Interviewer: The target is a phage protein, possibly a single domain of it: MTDFDEEELRIQNERKKNDLEQREKDDIKFVMDSEQGRRVVWGLLERGQVFGTCFNVDPNITAFNEGQRNLALVLFQRVMTHCPDQYLKMAAEASEQE

The starting design is a 77-residue minibinder: SEFEEALEAFEEALEKYGPFLPKKIRKPLERFLRAFKATLEFDPEKKEKWIEVLKEFIEQIEAEAEEEEEEEERKRR

This is the structural model for those sequences.
Amino acid sequence: MTDFDEEELRIQNERKKNDLEQREKDDIKFVMDSEQGRRVVWGLLERGQVFGTCFNVDPNITAFNEGQRNLALVLFQRVMTHCPDQYLKMAAEASEQE
Amino acid sequence: SEFEEALEAFEEALEKYGPFLPKKIRKPLERFLRAFKATLEFDPEKKEKWIEVLKEFIEQIEAEAEEEEEEEERKRR
Repeated sequence: MTDFDEEELRIQNERKKNDLEQREKDDIKFVMDSEQGRRVVWGLLERGQVFGTCFNVDPNITAFNEGQRNLALVLFQRVMTHCPDQYLKMAAEASEQE
Repeated sequence: SEFEEALEAFEEALEKYGPFLPKKIRKPLERFLRAFKATLEFDPEKKEKWIEVLKEFIEQIEAEAEEEEEEEERKRR
């Protein structure tokens, strides 16, 4: 493989990454732009236990909890990557419901 | 590293200014820190974006602590 072919592949991969990130940005911003969207996201983050621990003496329950957390972490990462200010708003709103 | 320095700066700001932050602001930031550490294990490739988030949150901490301190002084007067 020549140096030129490696550079072409690198550029193509970077463009695909940027296109996916732009789509993620648009979608998560749409969701987070309403109180209803923020409540849905918060509920999923809580269900995934991203703010706590997943330990259980039963390894099957621990593996299940870790699976749920990993899925919610994808959502959390999308929020923080594109909408960190809306995370603060969302979490403040959730604290008021306590 | 720059990332580790930003994380340390965020943790220090939260510890230093936490008493001056309303619960509404402090709790979200504490929850962010716990979930953020879990996210690093999940996807370390986005470190530069996380540096930006950490710096934004540091600025927010300082601004909110200053405003809250001013409000408390007004209430006592």

Where do they meet?

Designer: The binder's second and third helices cover a largely hydrophobic target surface, including Phe51, Phe76, Met80, Tyr87 and Leu88, with polar Gln77 alongside. All structures and outcomes here are computed predictions, and no binding has been measured.

Interviewer: What does F42H/F57H do?

Designer: It underperforms the start in silico. In helix 3, binder Phe57 covers target Met80, Pro84 and Leu88, whereas histidine keeps only Pro84. Binder position 42 shifts from target Val74 to Asn70. Lost hydrophobic coverage may be the cost.

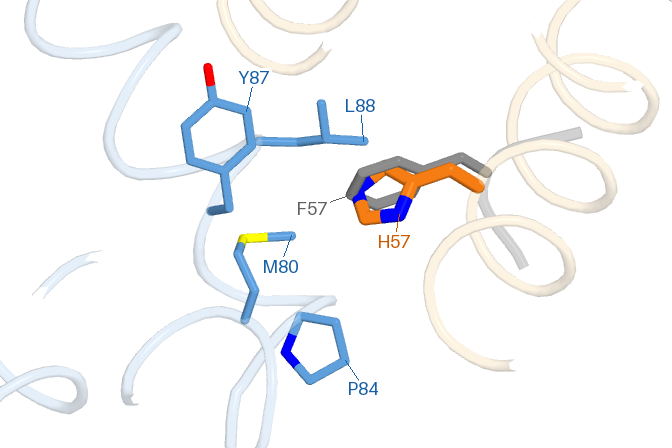
F57H near target Met80, Pro84 and Leu88, with the old side chain gray, the new orange and the target blue. These views use one predicted model apiece and draw its polar contacts as dashes; only those that persist from model to model count as bonds in the text.

Interviewer: And P28V/D43K?

Designer: Computed binding goes down. Binder Pro28 normally rests on target Ala91 and makes a backbone hydrogen bond to Tyr87, while binder loop residue Asp43 bonds to target Gln77. The variant has no reliable placement, so the cause is unclear.

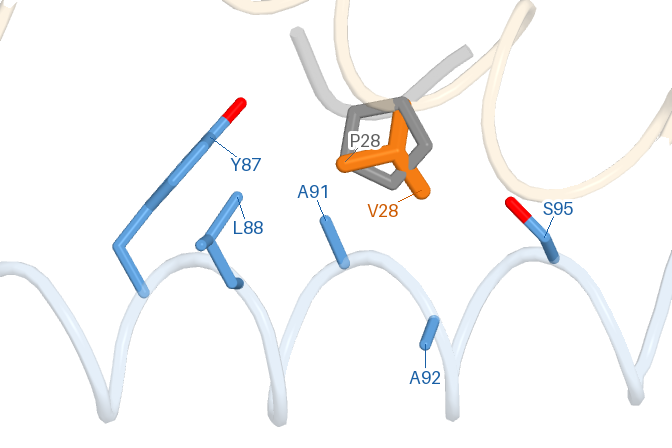
P28V beside target Tyr87, Leu88 and Ala91.

Interviewer: How does D43N/W50Y fare?

Designer: It outperforms the start in silico and becomes the running best. In helix 3, binder Tyr50 keeps tryptophan's contact with target Met80 but leaves Gln77, which binder Asn43 only grazes. Binder Lys27 gains a salt bridge to target Glu98, but the contacts hardly explain the improvement.

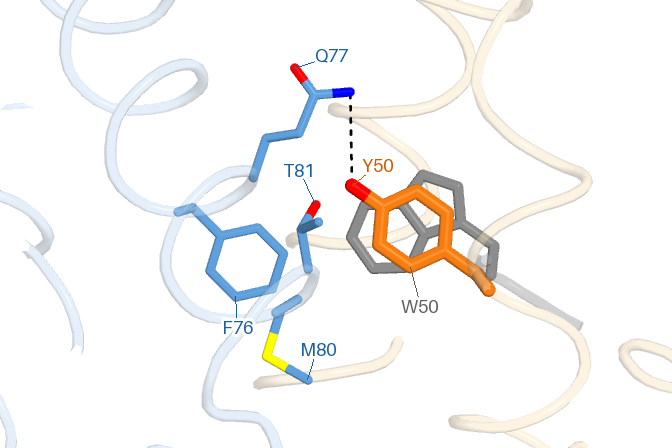
W50Y beside target Phe76, Gln77, Met80 and Thr81.

Interviewer: What about N43Q/Y50L on that background?

Designer: Computed binding drops. Binder Leu50 only brushes target Met80, where the tyrosine ring sits snugly, and binder Gln43 makes just glancing contacts. Leucine may lack the reach.

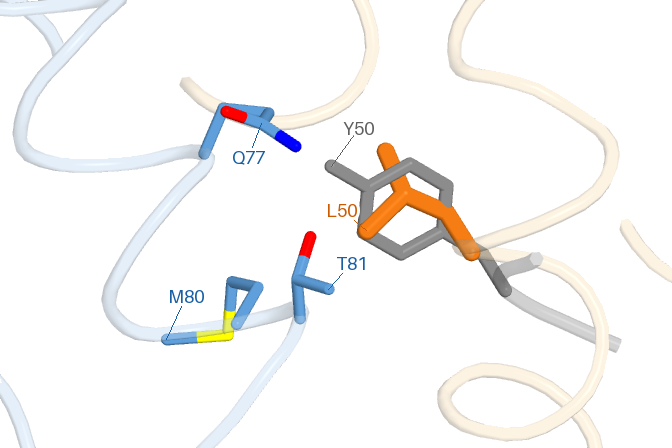
Y50L near target Gln77, Met80 and Thr81.

Interviewer: And R34Y/Y50M?

Designer: This variant underperforms in silico. In helix 2, binder Tyr34 stays against target Phe51 but trades arginine's hydrogen bond to that backbone for one to Thr53's. Binder Met50 keeps target Met80 and adds Thr81, so there is no obvious culprit.

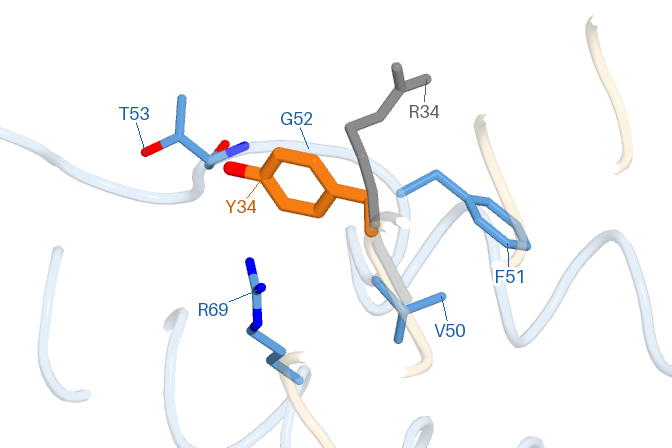
R34Y beside target Phe51, Gly52 and Thr53.

Interviewer: What happens with R31K/A35F?

Designer: Computed binding falls sharply. Binder Lys31 keeps target Trp42 but loses arginine's contact with Phe51 and salt bridge to Glu98. Binder Phe35 adds target Leu45 and Leu73, yet its ring may crowd a spot where alanine already fits.

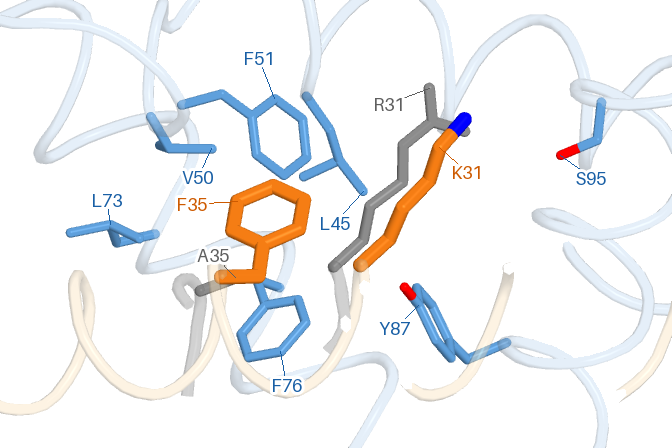
R31K/A35F among target Val50, Phe51, Phe76 and Tyr87.

Interviewer: And L29P/A38R?

Designer: It underperforms heavily in silico, with no dependable pose. In the running best, binder Leu29 and Ala38 meet target Leu88 and Leu73, respectively. Proline may distort helix 2, and arginine brings bulk and charge to a nonpolar contact.

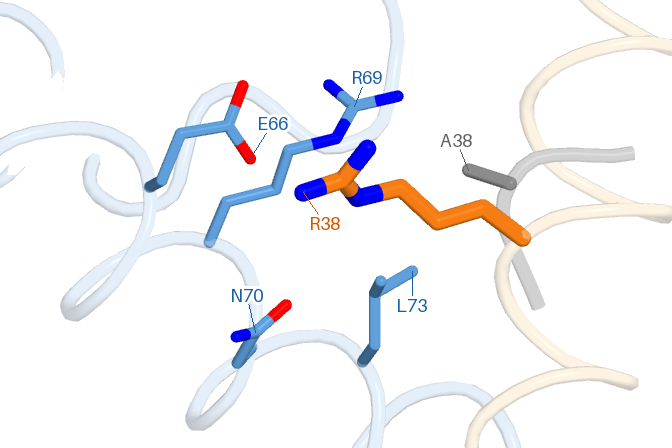
A38R, overlaid on the earlier design's pose, near target Arg69, Asn70 and Leu73.

Interviewer: How about F32M/A35L?

Designer: Computed binding goes down. Binder Met32 still touches target Phe76, Met80 and Tyr87, but the backbone hydrogen bond to Tyr87 disappears. Binder Leu35 leaves target Val50 and Phe51 for Gln49. Salt bridges to target Glu98 also vanish, suggesting that helix 2 shifts.

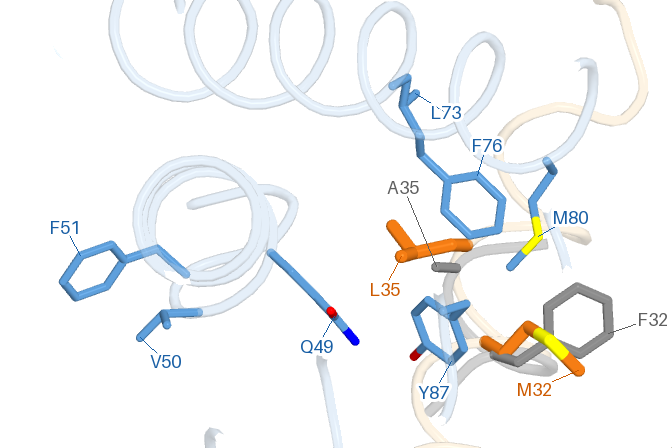
F32M/A35L among target Gln49, Phe51, Phe76 and Tyr87.

Interviewer: What does R31L/F42Q do?

Designer: Computed binding goes up, and both mutations carry forward. Binder Leu31 gives up the salt bridge but still meets target Trp42 and Phe51, aromatic partners that plausibly suit a nonpolar side chain. Binder Gln42 keeps polar target Asn70 while leaving Leu73 and Val74, and binder Lys46 gains a hydrogen bond to target Gln77.

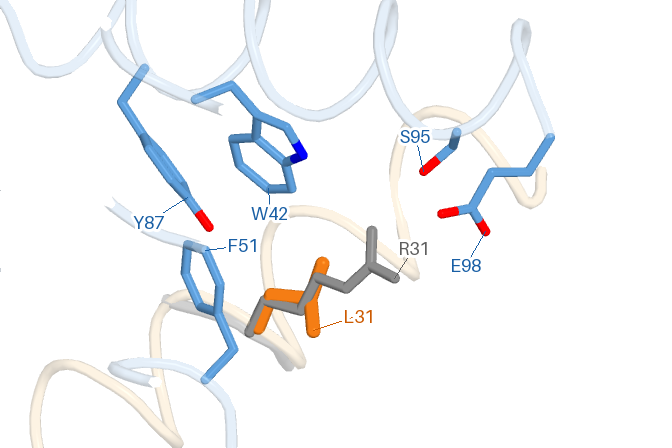
R31L beside target Trp42, Phe51 and Glu98.

Interviewer: And F32H/E41K/F57Y?

Designer: The variant underperforms by a wide margin in silico and cannot be placed reliably. Binder Phe32 and Phe57 both lie against target Met80 and its hydrophobic neighbors, where more polar rings may be costly to bury. Binder Glu41 has no lasting contact, though its charge reversal could contribute.

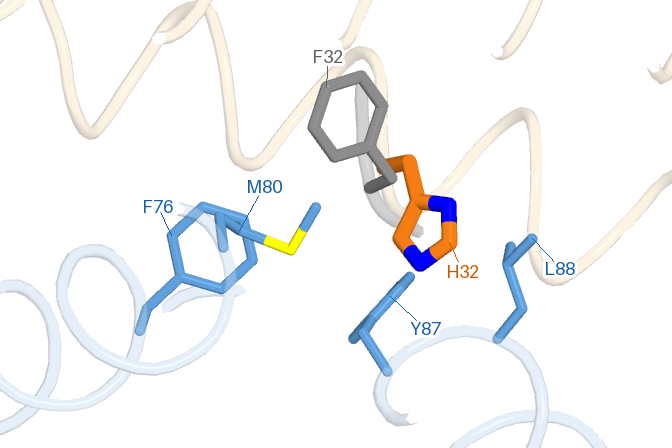
F32H, overlaid on the earlier design's pose, near target Phe76, Met80 and Tyr87.

Interviewer: What about P28S/E41D?

Designer: Computed binding drops steeply. Binder Ser28 preserves the backbone bond to target Tyr87 but loses proline's packing against Leu88, Ala91 and Ala92. Binder position 41 still has no stable partner, so the missing nonpolar ring seems the likelier cause.

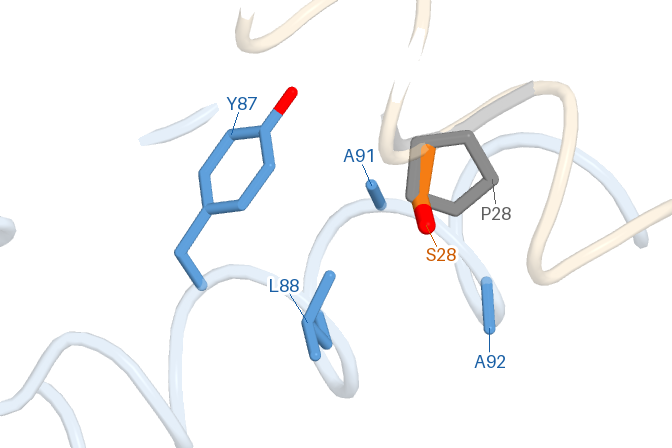
P28S beside target Tyr87, Leu88, Ala91 and Ala92.

Interviewer: How does F32Y/Y50N compare?

Designer: It comes out about level in silico, so the running best stays. Binder Tyr32 reproduces phenylalanine's contacts. Binder Asn50 exchanges packing against target Met80 for a hydrogen bond to Gln77, perhaps an even trade.

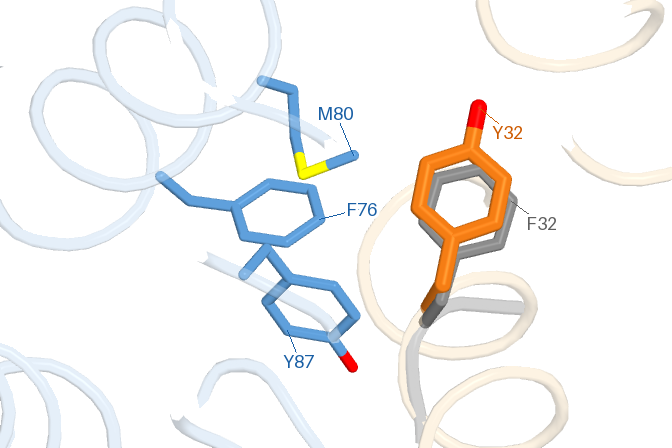
F32Y against target Phe76, Met80 and Tyr87.

Interviewer: And L31K/F32Y/K46H?

Designer: Computed binding goes far down, and the pose is uncertain. Binder Tyr32 appears tolerated in the previous variant, so suspicion falls on the other mutations. One replaces the leucine against target Trp42 and Phe51, and the other replaces the lysine bonded to target Gln77.

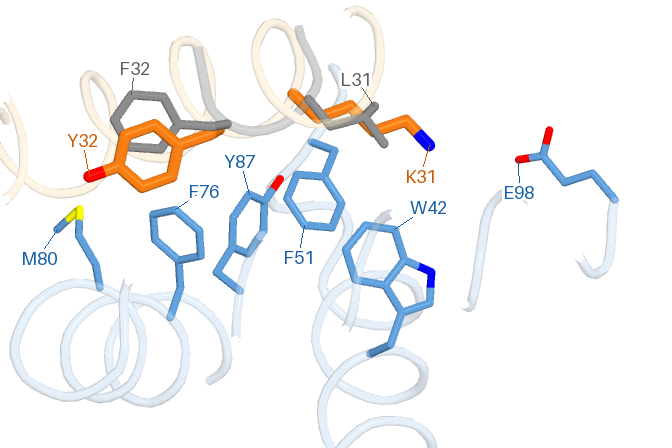
L31K/F32Y near target Trp42, Phe51, Phe76 and Tyr87.

Interviewer: What happens with N43V/Y50I?

Designer: It strongly underperforms in silico. Binder Val43 gains packing against target Leu73 and Gln77, but binder Ile50 loses target Met80, and binder Lys46 loses its hydrogen bond. Short, branched isoleucine may be unable to span the gap.

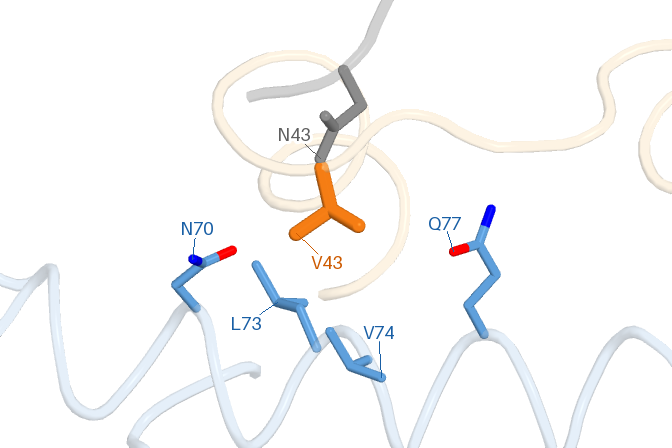
N43V near target Leu73, Val74 and Gln77.

Interviewer: And L29F/T39S/N43D?

Designer: This one outperforms in silico and becomes the running best. Binder Phe29 keeps target Leu88, and binder Ser39 hydrogen-bonds to target Gln77, which threonine merely touches. The restored binder Asp43 only grazes that glutamine. Binder Tyr50 also reaches target Phe76, and binder Gln60 bonds to target Asp85, although binder Glu56 now sits near that like charge. No single mutation can take the credit.

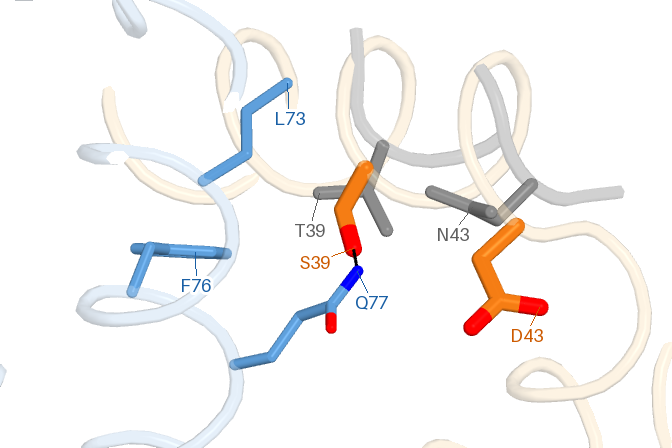
T39S/N43D beside target Leu73, Phe76 and Gln77.

Interviewer: How about F36M/E56Y?

Designer: Computed binding is essentially unchanged, so neither mutation is kept. Binder Tyr56 removes the like-charge pairing and lies against target Pro84 and Asp85, while binder position 36 still only skims target Phe76. Losing the hydrogen bonds from binder Ser39 and Gln60 may offset any gain.

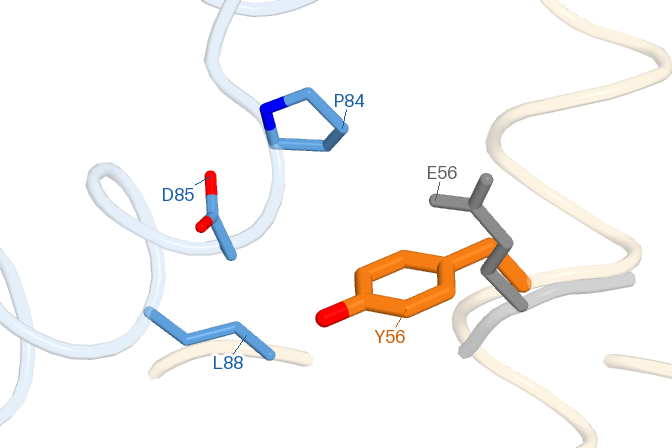
E56Y beside target Pro84, Asp85 and Leu88.

Interviewer: Which design is best overall?

Designer: The one carrying L29F/R31L/T39S/F42Q/W50Y, which far outperforms the start in silico and has a confidently predicted interface: SEFEEALEAFEEALEKYGPFLPKKIRKPFELFLRAFKASLEQDPEKKEKYIEVLKEFIEQIEAEAEEEEEEEERKRR

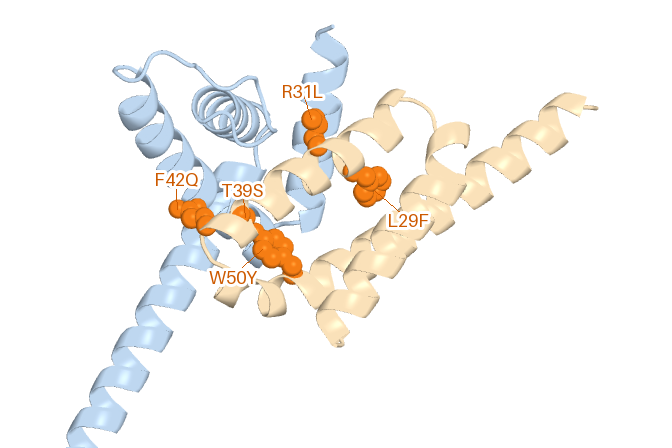
The final complex, with the target pale blue, the binder pale orange and side chains that differ from the start as orange spheres.

Interviewer: So what does this target want from a binder?

Designer: The predictions favor a hydrophobic center, although the mutations come in groups, so each preference is an inference. Binder Phe32 and Phe57 cover the patch around target Met80, with tyrosine apparently tolerated at 32. Binder Pro28 and Phe29 meet target Leu88, binder Leu31 meets target Trp42 and Phe51, and small alanines at binder positions 35 and 38 let helix 2 sit close.

Around that center, they favor polar groups: binder Ser39 for target Gln77, binder Gln42 for target Asn70, and binder Gln60 for target Asp85. Binder position 50 suits tyrosine, or possibly a hydrogen-bonding asparagine, and loop position 43 accepts aspartate or asparagine.

On the binder, the predictions argue against replacing Pro28, enlarging either alanine, or placing proline at 29, lysine at 31, histidine at 32 or 57, or leucine, isoleucine or methionine at 50.